# Questions at the interface: a minibinder for aspartate kinase

A phenylalanine stands out on this target. It projects from a helix, with small alanines beside it and an isoleucine-bearing loop nearby, and it offers a binder a greasy, aromatic surface to cover. Around it the character changes: acidic side chains lie to one side, and a leucine patch and an arginine lie further off.

The target is a bacterial aspartate kinase, possibly only one domain of it. The binder is a minibinder of 83 residues. Structures and binding changes alike are computed here, and no measurement has confirmed either.

Target sequence: MKIRLRNKISRVVLKGVKDRPGIAAKIFTTLGEHGFGIENISETGLSRGRADISFTILDRDLEEVVSLLKTRIASYGAEEVKVDRDVVEIMIRGKDANRPGMAGKVFAILGGLGINIEMITTALNTLTMVIQRNRADEALKALNRRFGDSS

Starting binder sequence: SRKKYRPVAFKVKLPDGSEQTRWFMLHVDSPDAQEFERLFRRAQRGEYTEEDEARMLELIEKIEENGDGSSSEMQAALAALSQ

Here is the predicted structure of the unmutated complex.
């Protein structure tokens, strides 16, 4: 399997948004209409009908995105906008990347190293994760040792 | 001018039996993205074929190359169709 690192991204979390499909759609529609390419999109349900909505964007778009969201925070019913500039994306790509238990193996490897995973997504041919940037080299070495091409 | 994007929702079943709404983004003026969405909507209605799946995978590669959508989330949406 091939392992790719993507840097120069930031993670944005809109905290405590009203947990309704119409609100999430409104947020993503606004971002898309302004031309922001968001990725690693996640929504985590909270109590009392609230959710956190997170995504990654290019560093160069961060200031505009944060400004846009902050001016609309009340209309989303959100509590705050959190930003983390110190993340990287790691993608494992290959035929076996979505096999049952692959995410569990990644959790075990990185968890054994004390590396927190901010987000993880499995897809047909990929497993994608967001982790802290200062752990990227360590994570890449461990993942390459376990899943990298040995040819 | 800057590309414009539109969100598309899909459902994922979690191990505990609950559902999570997930999203992918598509470039509004991309013919490849428009074709992908038409095929995806048809599959959501139960009109899924192996031919449609193969075409959607091909479109995701083109979309990734051109930056016409969130390709990782689109692949996750395909995986969710088999749940």

The phenylalanine is target Phe28. In the starting model, binder Trp23 and Met25, neighbours on strand 2, cover it together with Pro7 on strand 1. Binder helix 3 lies along the target's Asn40-Ile41 loop, and Leu57, Leu78 and Ala79 gather on target Leu124. Each mutation below is made on the working design, the best one so far.

## The pocket around Phe28

What happens with M25F, which puts an aromatic ring where Met25 touches target Phe28, Ile38 and Ile41?

Result: M25F is predicted to be strongly harmful, and the working design stays as it is. Met25 lies against all three target residues, whereas Phe25 has no reliably modelled position. Both side chains are hydrophobic, so the likelier problem is the fit of a rigid ring in a space that suits a flexible chain.

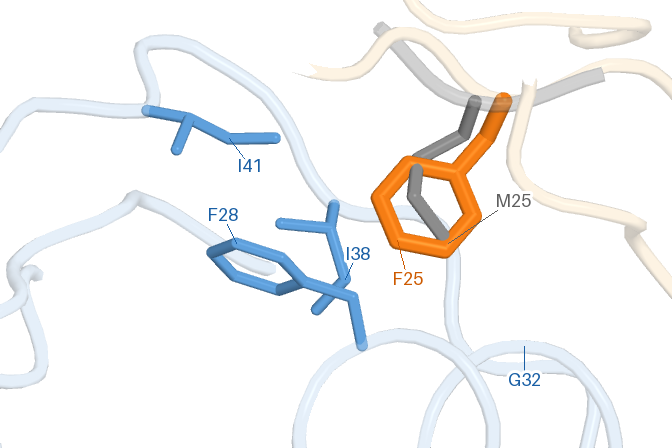
Close-up of M25F, with the old side chain in gray, the new one in orange and target residues Phe28, Gly32, Ile38 and Ile41 in blue. These views use one predicted model apiece and draw its polar contacts as dashes; a bond that most other predictions lack is treated as absent in the text.

Can a smaller hydrophobic residue replace the neighbouring tryptophan, as in W23L?

Result: The mutation is predicted to be deleterious, by a plain margin, and is not kept. Trp23 covers target Ala24, Ala25, Phe28 and Ile41; Leu23 keeps only Ala24 and Phe28. Gln20 also loses its hydrogen bond to the backbone of Glu43, and Met25 its contact with Ile38. Leucine is probably too small to cover this surface.

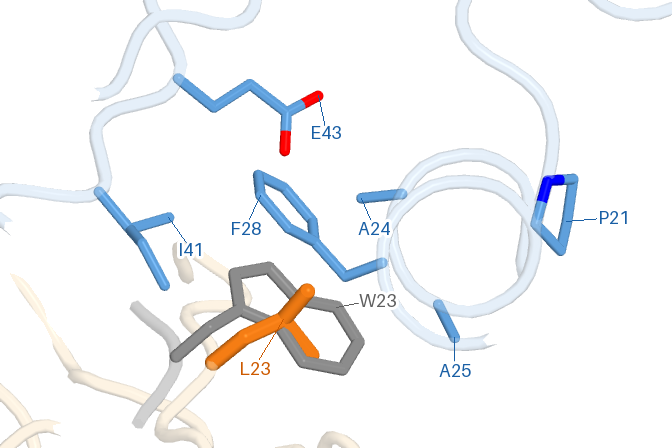
Close-up of W23L, with target residues Pro21, Ala24, Ala25, Phe28, Ile41 and Glu43.

Does position 25 accept a polar side chain, as in M25N?

Result: No; M25N is predicted to be strongly harmful, and Met25 remains. The model cannot place Asn25 with confidence, so the contacts with Phe28, Ile38 and Ile41 have no dependable replacement. A polar amide is a poor match for such hydrophobic neighbours, which is a plausible reason for the loss.

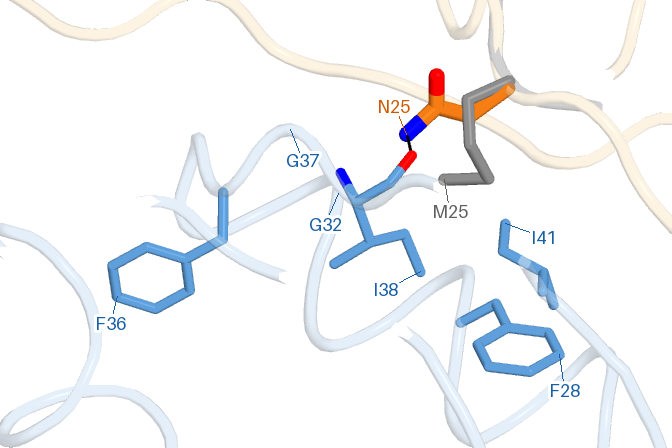
Close-up of M25N, with target residues Phe28, Gly32, Phe36, Gly37, Ile38 and Ile41.

## The Asn40-Ile41 loop and the acidic edge

On helix 3, the side chain of Glu73 hydrogen-bonds to the target backbone at Asn40 and Ile41. What does E73Q do, removing the charge but keeping the length?

Result: E73Q is predicted to be neutral, so the working design does not change. Gln73 keeps both backbone hydrogen bonds and also rests against Asn40 and Ile41. Elsewhere, Ser71 gains a backbone hydrogen bond to Glu39 and Gln75 touches Thr126, while Lys4 loses its contacts with Glu33. These gains and losses may offset one another.

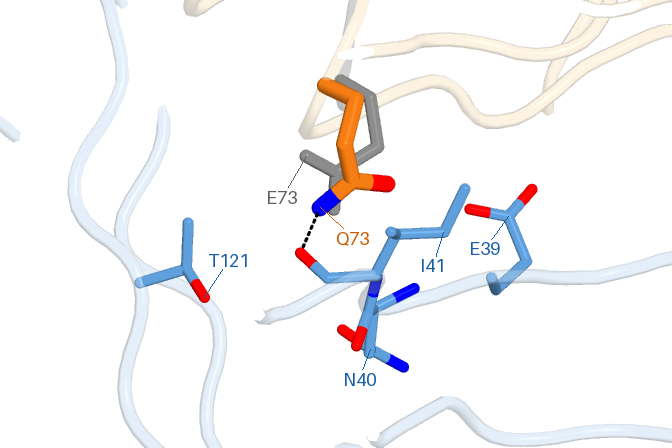
Close-up of E73Q, with target residues Glu39, Asn40, Ile41 and Thr121.

Gln20, on strand 2, hydrogen-bonds to the backbone of target Glu43. What does Q20R do there?

Result: Q20R is predicted to be strongly beneficial, and it is carried forward. Curiously, the modelled contact is lighter: Arg20 only grazes Glu43. Trp23 now reaches Pro21, and Ser72 hydrogen-bonds to Thr128. A positive charge near an acidic residue is a reasonable explanation, though the contacts alone do not account for so large a gain.

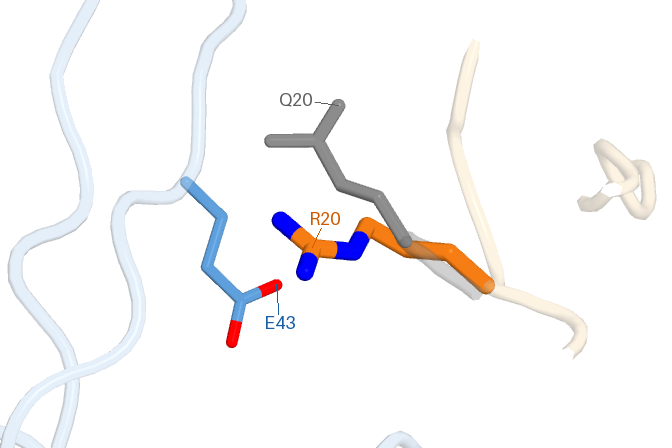
Close-up of Q20R, with target residue Glu43.

With Arg20 in place, what happens when the charge at position 73 is reversed by E73K?

Result: The change is predicted to be strongly deleterious, and Glu73 stays. The glutamate bonds to the backbone of Asn40 and Ile41 and lies against both; Lys73 has no trustworthy placement. The longer, positively charged side chain probably cannot take over that role.

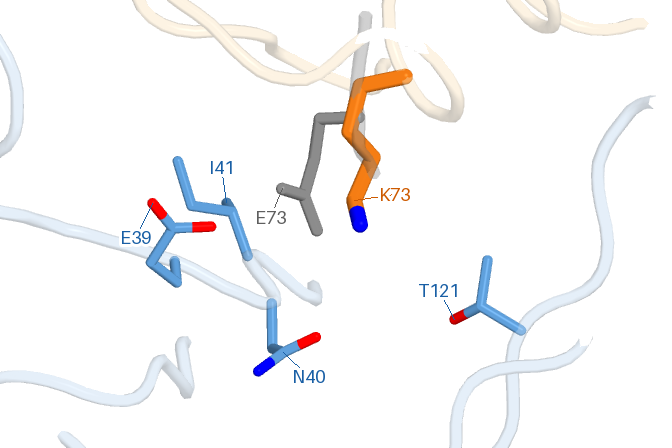
Close-up of E73K, with target residues Glu39, Asn40, Ile41 and Thr121.

Arg22, on the same strand as Arg20, makes slight contact with target Ile41 and Thr121. What does R22E do?

Result: It is predicted to be strongly harmful and is dropped. Glu22 makes no lasting contact with the target. Trp23 regains Ile41 but loses Pro21, and Met25 and Glu73 both lose Ile41. With target Glu43 in this region, a negative charge in place of a positive one is likely to be unfavourable.

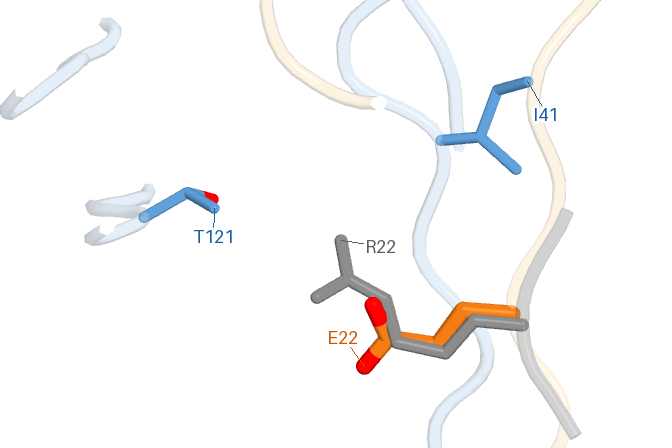
Close-up of R22E, with target residues Ile41 and Thr121.

## The Leu124 patch and its surroundings

What does a pair of mutations do: R20N, beside target Glu43, and L78I, on helix 3 against target Leu124?

Result: Together they are predicted to be strongly harmful, and neither is kept. Asn20 has no steady contact, while Ile78 still touches Leu124 as Leu78 does. Trp23 also loses Pro21. Losing the positive charge near Glu43 may matter, but the pair cannot show how much each mutation contributes.

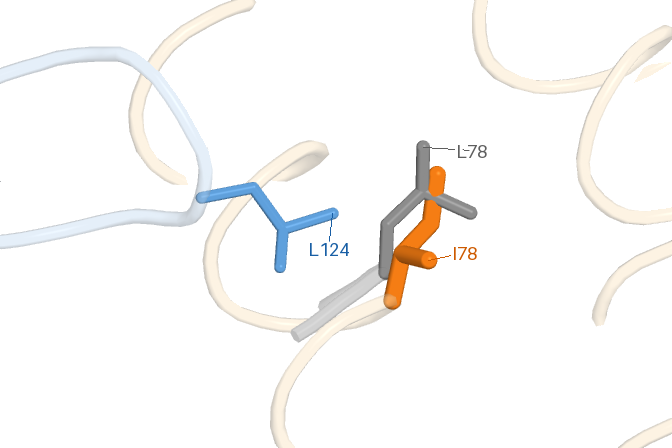
Close-up of L78I, with target residue Leu124.

And another pair: K3T, in the loop near target Gly35, with A79L, which enlarges a helix 3 side chain resting on Leu124?

Result: The pair is predicted to be deleterious, plainly though not drastically, and the working design stands. Thr3 brushes Gly35 much as Lys3 does, and Leu79 extends its contacts to Thr122 and Ala123. Yet Arg2 loses its hydrogen bond to the backbone of His34, Trp23 loses Pro21 and Met25 loses Ile41. Those losses may outweigh the added contact, but blame cannot be divided between the two mutations.

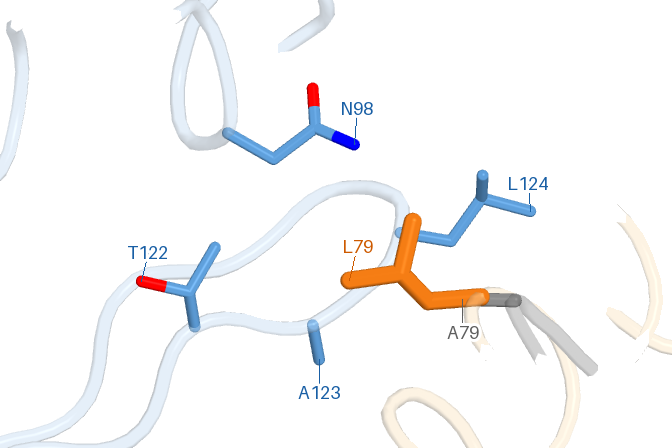
Close-up of A79L, with target residues Asn98, Thr122, Ala123 and Leu124.

Could a hydrophobic side chain serve at position 73, as in E73I?

Result: E73I is predicted to be strongly harmful, and Glu73 is retained. Ile73 gives up the Asn40 and Ile41 contacts and grazes only Ala123. The whole binder shifts: Arg20 and Arg22 gain hydrogen bonds to target backbone, but Leu57 leaves Leu124 and Glu64 loses its salt bridge with Arg4. An isoleucine side chain cannot hydrogen-bond to the loop, a likely part of the cost.

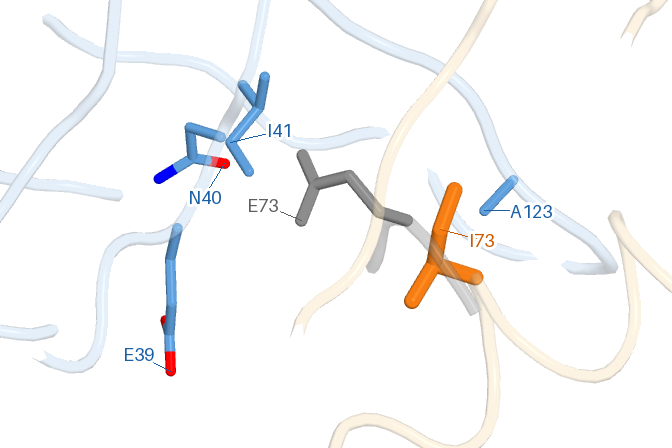
Close-up of E73I, with target residues Glu39, Asn40, Ile41 and Ala123.

Leu57, on helix 2, touches target Leu124. What does L57E do to that contact?

Result: The mutation is predicted to be harmful, by a plain margin, and is set aside. Glu57 retains only a faint contact with Leu124. Met25 also loses Ile41, and Ser72 its hydrogen bond to Thr128. A charged side chain suits a leucine surface poorly, which probably explains some of the decline.

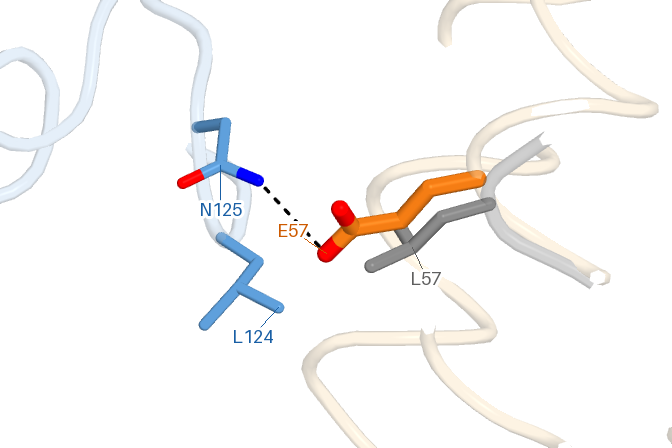
Close-up of L57E, with target residues Leu124 and Asn125.

Back on strand 1, what does P7I do where Pro7 meets target Phe28 and Thr29?

Result: P7I is predicted to be strongly deleterious, so Pro7 remains. On paper the contacts grow: Ile7 keeps Phe28 and Thr29 and adds Ala25, and Met25 and Glu53 gain partners too. Against that, Trp23 loses Pro21, Met25 loses Ile41 and Ser70 loses Glu39. These changes do not clearly explain so large a loss.

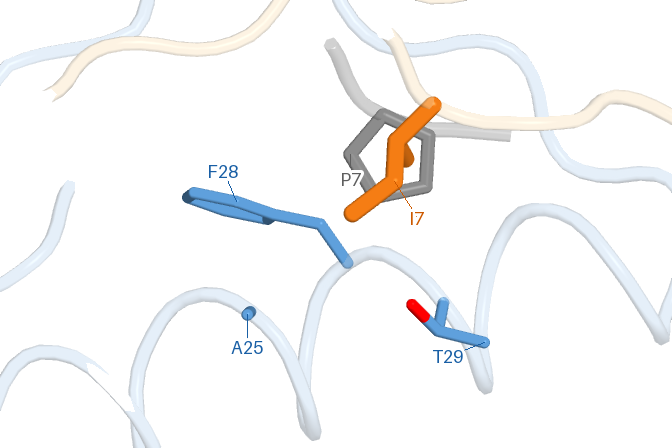
Close-up of P7I, with target residues Ala25, Phe28 and Thr29.

What if L57M is joined by Q75I, which replaces a side chain hydrogen-bonded to target Asn125?

Result: This pair is predicted to be strongly harmful, and the working design is unchanged. Met57 meets Leu124 only lightly, while Ile75 exchanges the Asn125 hydrogen bonds for contact with Ala123 and Leu124. Trp23, Met25 and Ser72 also lose contacts. Giving up polar bonds for hydrophobic contact may be a poor trade, but the effects of the two mutations cannot be separated.

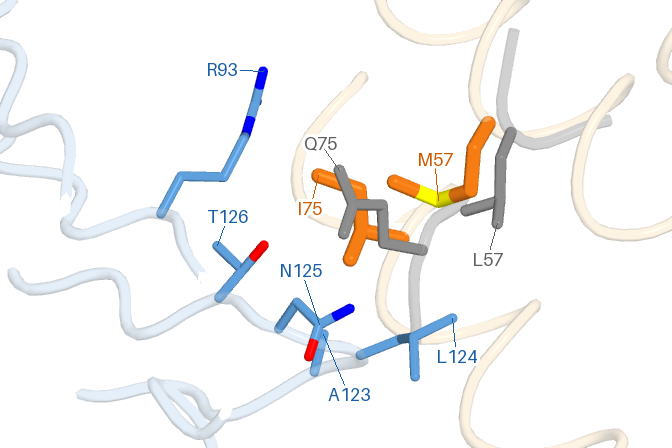
Close-up of Q75I and L57M, with target residues Arg93, Ala123, Leu124, Asn125 and Thr126.

## The polar rim and the glycine loop

What do S72N and Q75R do together on helix 3, where Ser72 bonds to Thr128 and Gln75 to Asn125?

Result: The pair is predicted to be beneficial, and both mutations join the working design. Asn72 hydrogen-bonds to Asn40 and Glu89, and its backbone bonds to Glu39. Arg75 touches Thr126 and forms a backbone-to-backbone hydrogen bond with Leu124, though it sits near the like charge of Arg93. Glu61 gains a salt bridge with Arg93. The new polar contacts offer a plausible reason, but neither mutation can claim the gain alone.

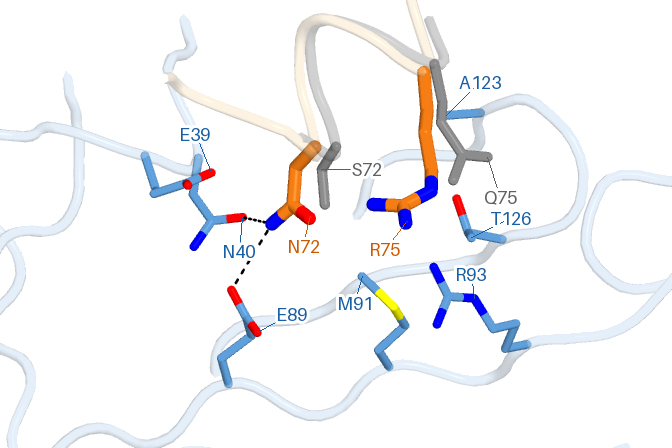
Close-up of S72N and Q75R, with target residues Glu39, Asn40, Glu89, Met91, Arg93, Ala123 and Thr126.

Does the tyrosine hydroxyl matter on strand 1, where Tyr5 lies against target Gly32, Gly35, Phe36 and Gly37?

Result: Apparently not; Y5F is predicted to be neutral, and Tyr5 is kept. Phe5 preserves every one of those contacts, along with the backbone-to-backbone hydrogen bond with Gly32. The aromatic ring, common to both residues, probably does most of the side chain's work.

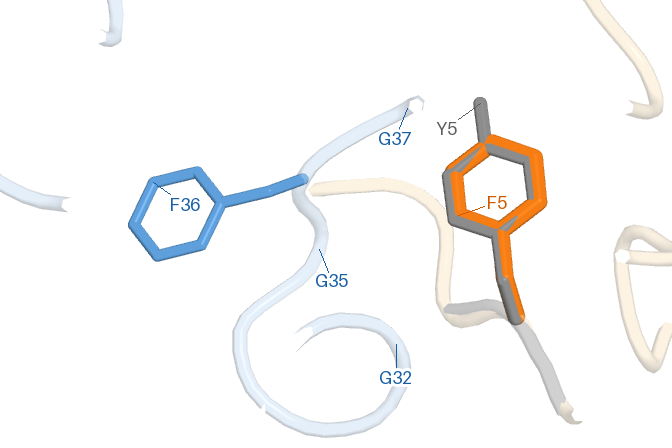
Close-up of Y5F, with target residues Gly32, Gly35, Phe36 and Gly37.

What follows from K4I, beside target Glu33, combined with R75E, near target Arg93?

Result: The combination is predicted to be harmless but no improvement, so it is not adopted. Ile4 still touches Glu33 but loses the hydrogen bond to its backbone. Glu75 forms a salt bridge with Arg93 and bonds to Asn125 and Thr126, while Glu61 loses its own salt bridge with Arg93. One acid may simply be replacing another, though the separate effects remain hidden.

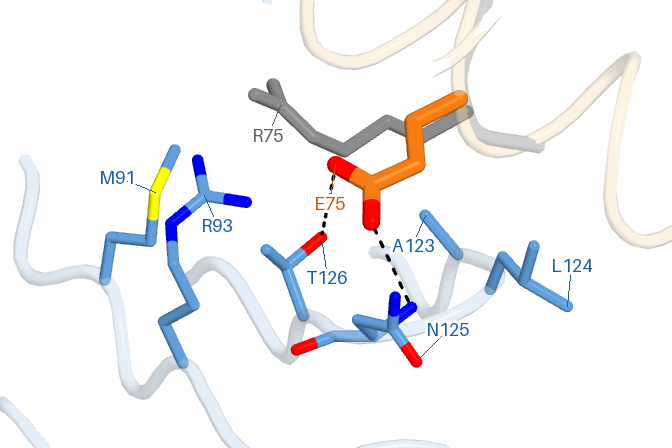
Close-up of R75E, with target residues Met91, Arg93, Ala123, Leu124, Asn125 and Thr126.

Glu73 still bonds to the Asn40-Ile41 loop, but its charge lies near that of target Glu39. What does E73N do?

Result: E73N is predicted to be beneficial, and it becomes part of the working design. Asn73 keeps the backbone hydrogen bonds and the contacts with Asn40 and Ile41, and Met25 regains Ile41. Relief from the like charge of Glu39 may help. It cannot be the whole story, since E73Q also removes the charge and is neutral, albeit in an earlier version of the binder.

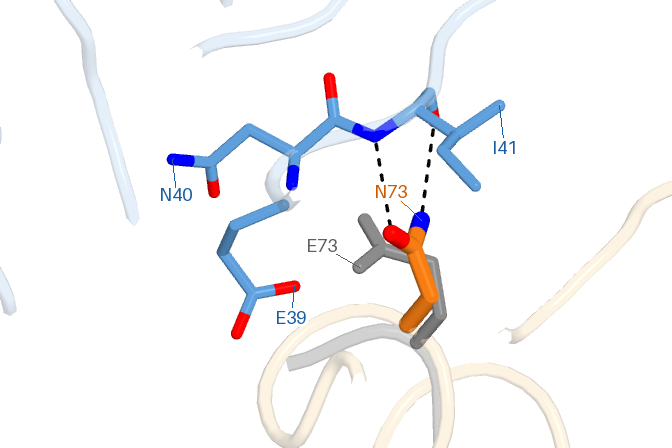
Close-up of E73N, with target residues Glu39, Asn40 and Ile41.

The best design overall is therefore the one carrying Q20R, S72N, Q75R and E73N, predicted to be far better than the start. In its model, Arg20 forms salt bridges with target Asp19 and Glu43, and Arg22 forms one with Glu43.

Final binder sequence: SRKKYRPVAFKVKLPDGSERTRWFMLHVDSPDAQEFERLFRRAQRGEYTEEDEARMLELIEKIEENGDGSSNNMRAALAALSQ

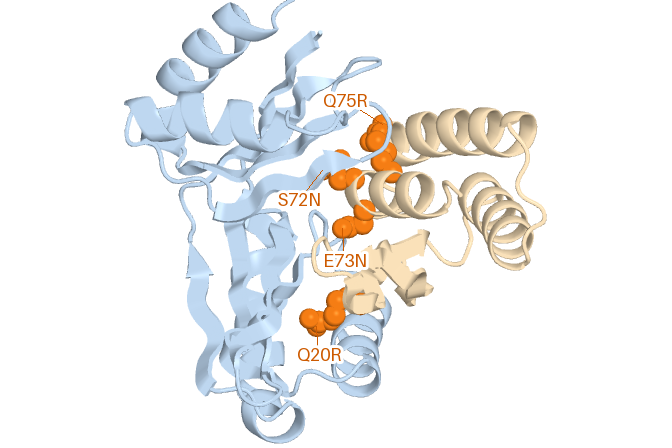
The whole final complex, with the target in pale blue, the binder in pale orange and the side chains that differ from the start as orange spheres.

## What this target wants from a binder

The predictions favor a hydrophobic core over Phe28. Position 23 prefers the broad tryptophan to leucine, and position 25 prefers methionine to either phenylalanine or asparagine. Proline does better than isoleucine at position 7, for reasons the contacts leave unclear. Position 5 needs an aromatic ring, and tyrosine and phenylalanine appear equally good.

Beside that core, the acidic edge around Glu43 favors positive side chains. Arginine at position 20 is predicted to be much better than glutamine, and glutamate at position 22 is to be avoided.

At the Asn40-Ile41 loop, position 73 calls for a side chain that can hydrogen-bond to the target backbone. Asparagine is the best choice found, glutamine and glutamate are about equal, and lysine and isoleucine are poor. Next to it, asparagine at 72 and arginine at 75 help as a pair, with their shares unknown. Glutamate at 75 may serve too, though it is tested only alongside K4I.

Leu124 favors leucine at position 57 and disfavors glutamate; the case against methionine is weaker, because Q75I accompanies it. Extra bulk at position 79 is also unproven as a fault, since it arrives with K3T. The broader lesson is that added contact is no guarantee of a better prediction: a new side chain must suit its neighbours without costing contacts elsewhere.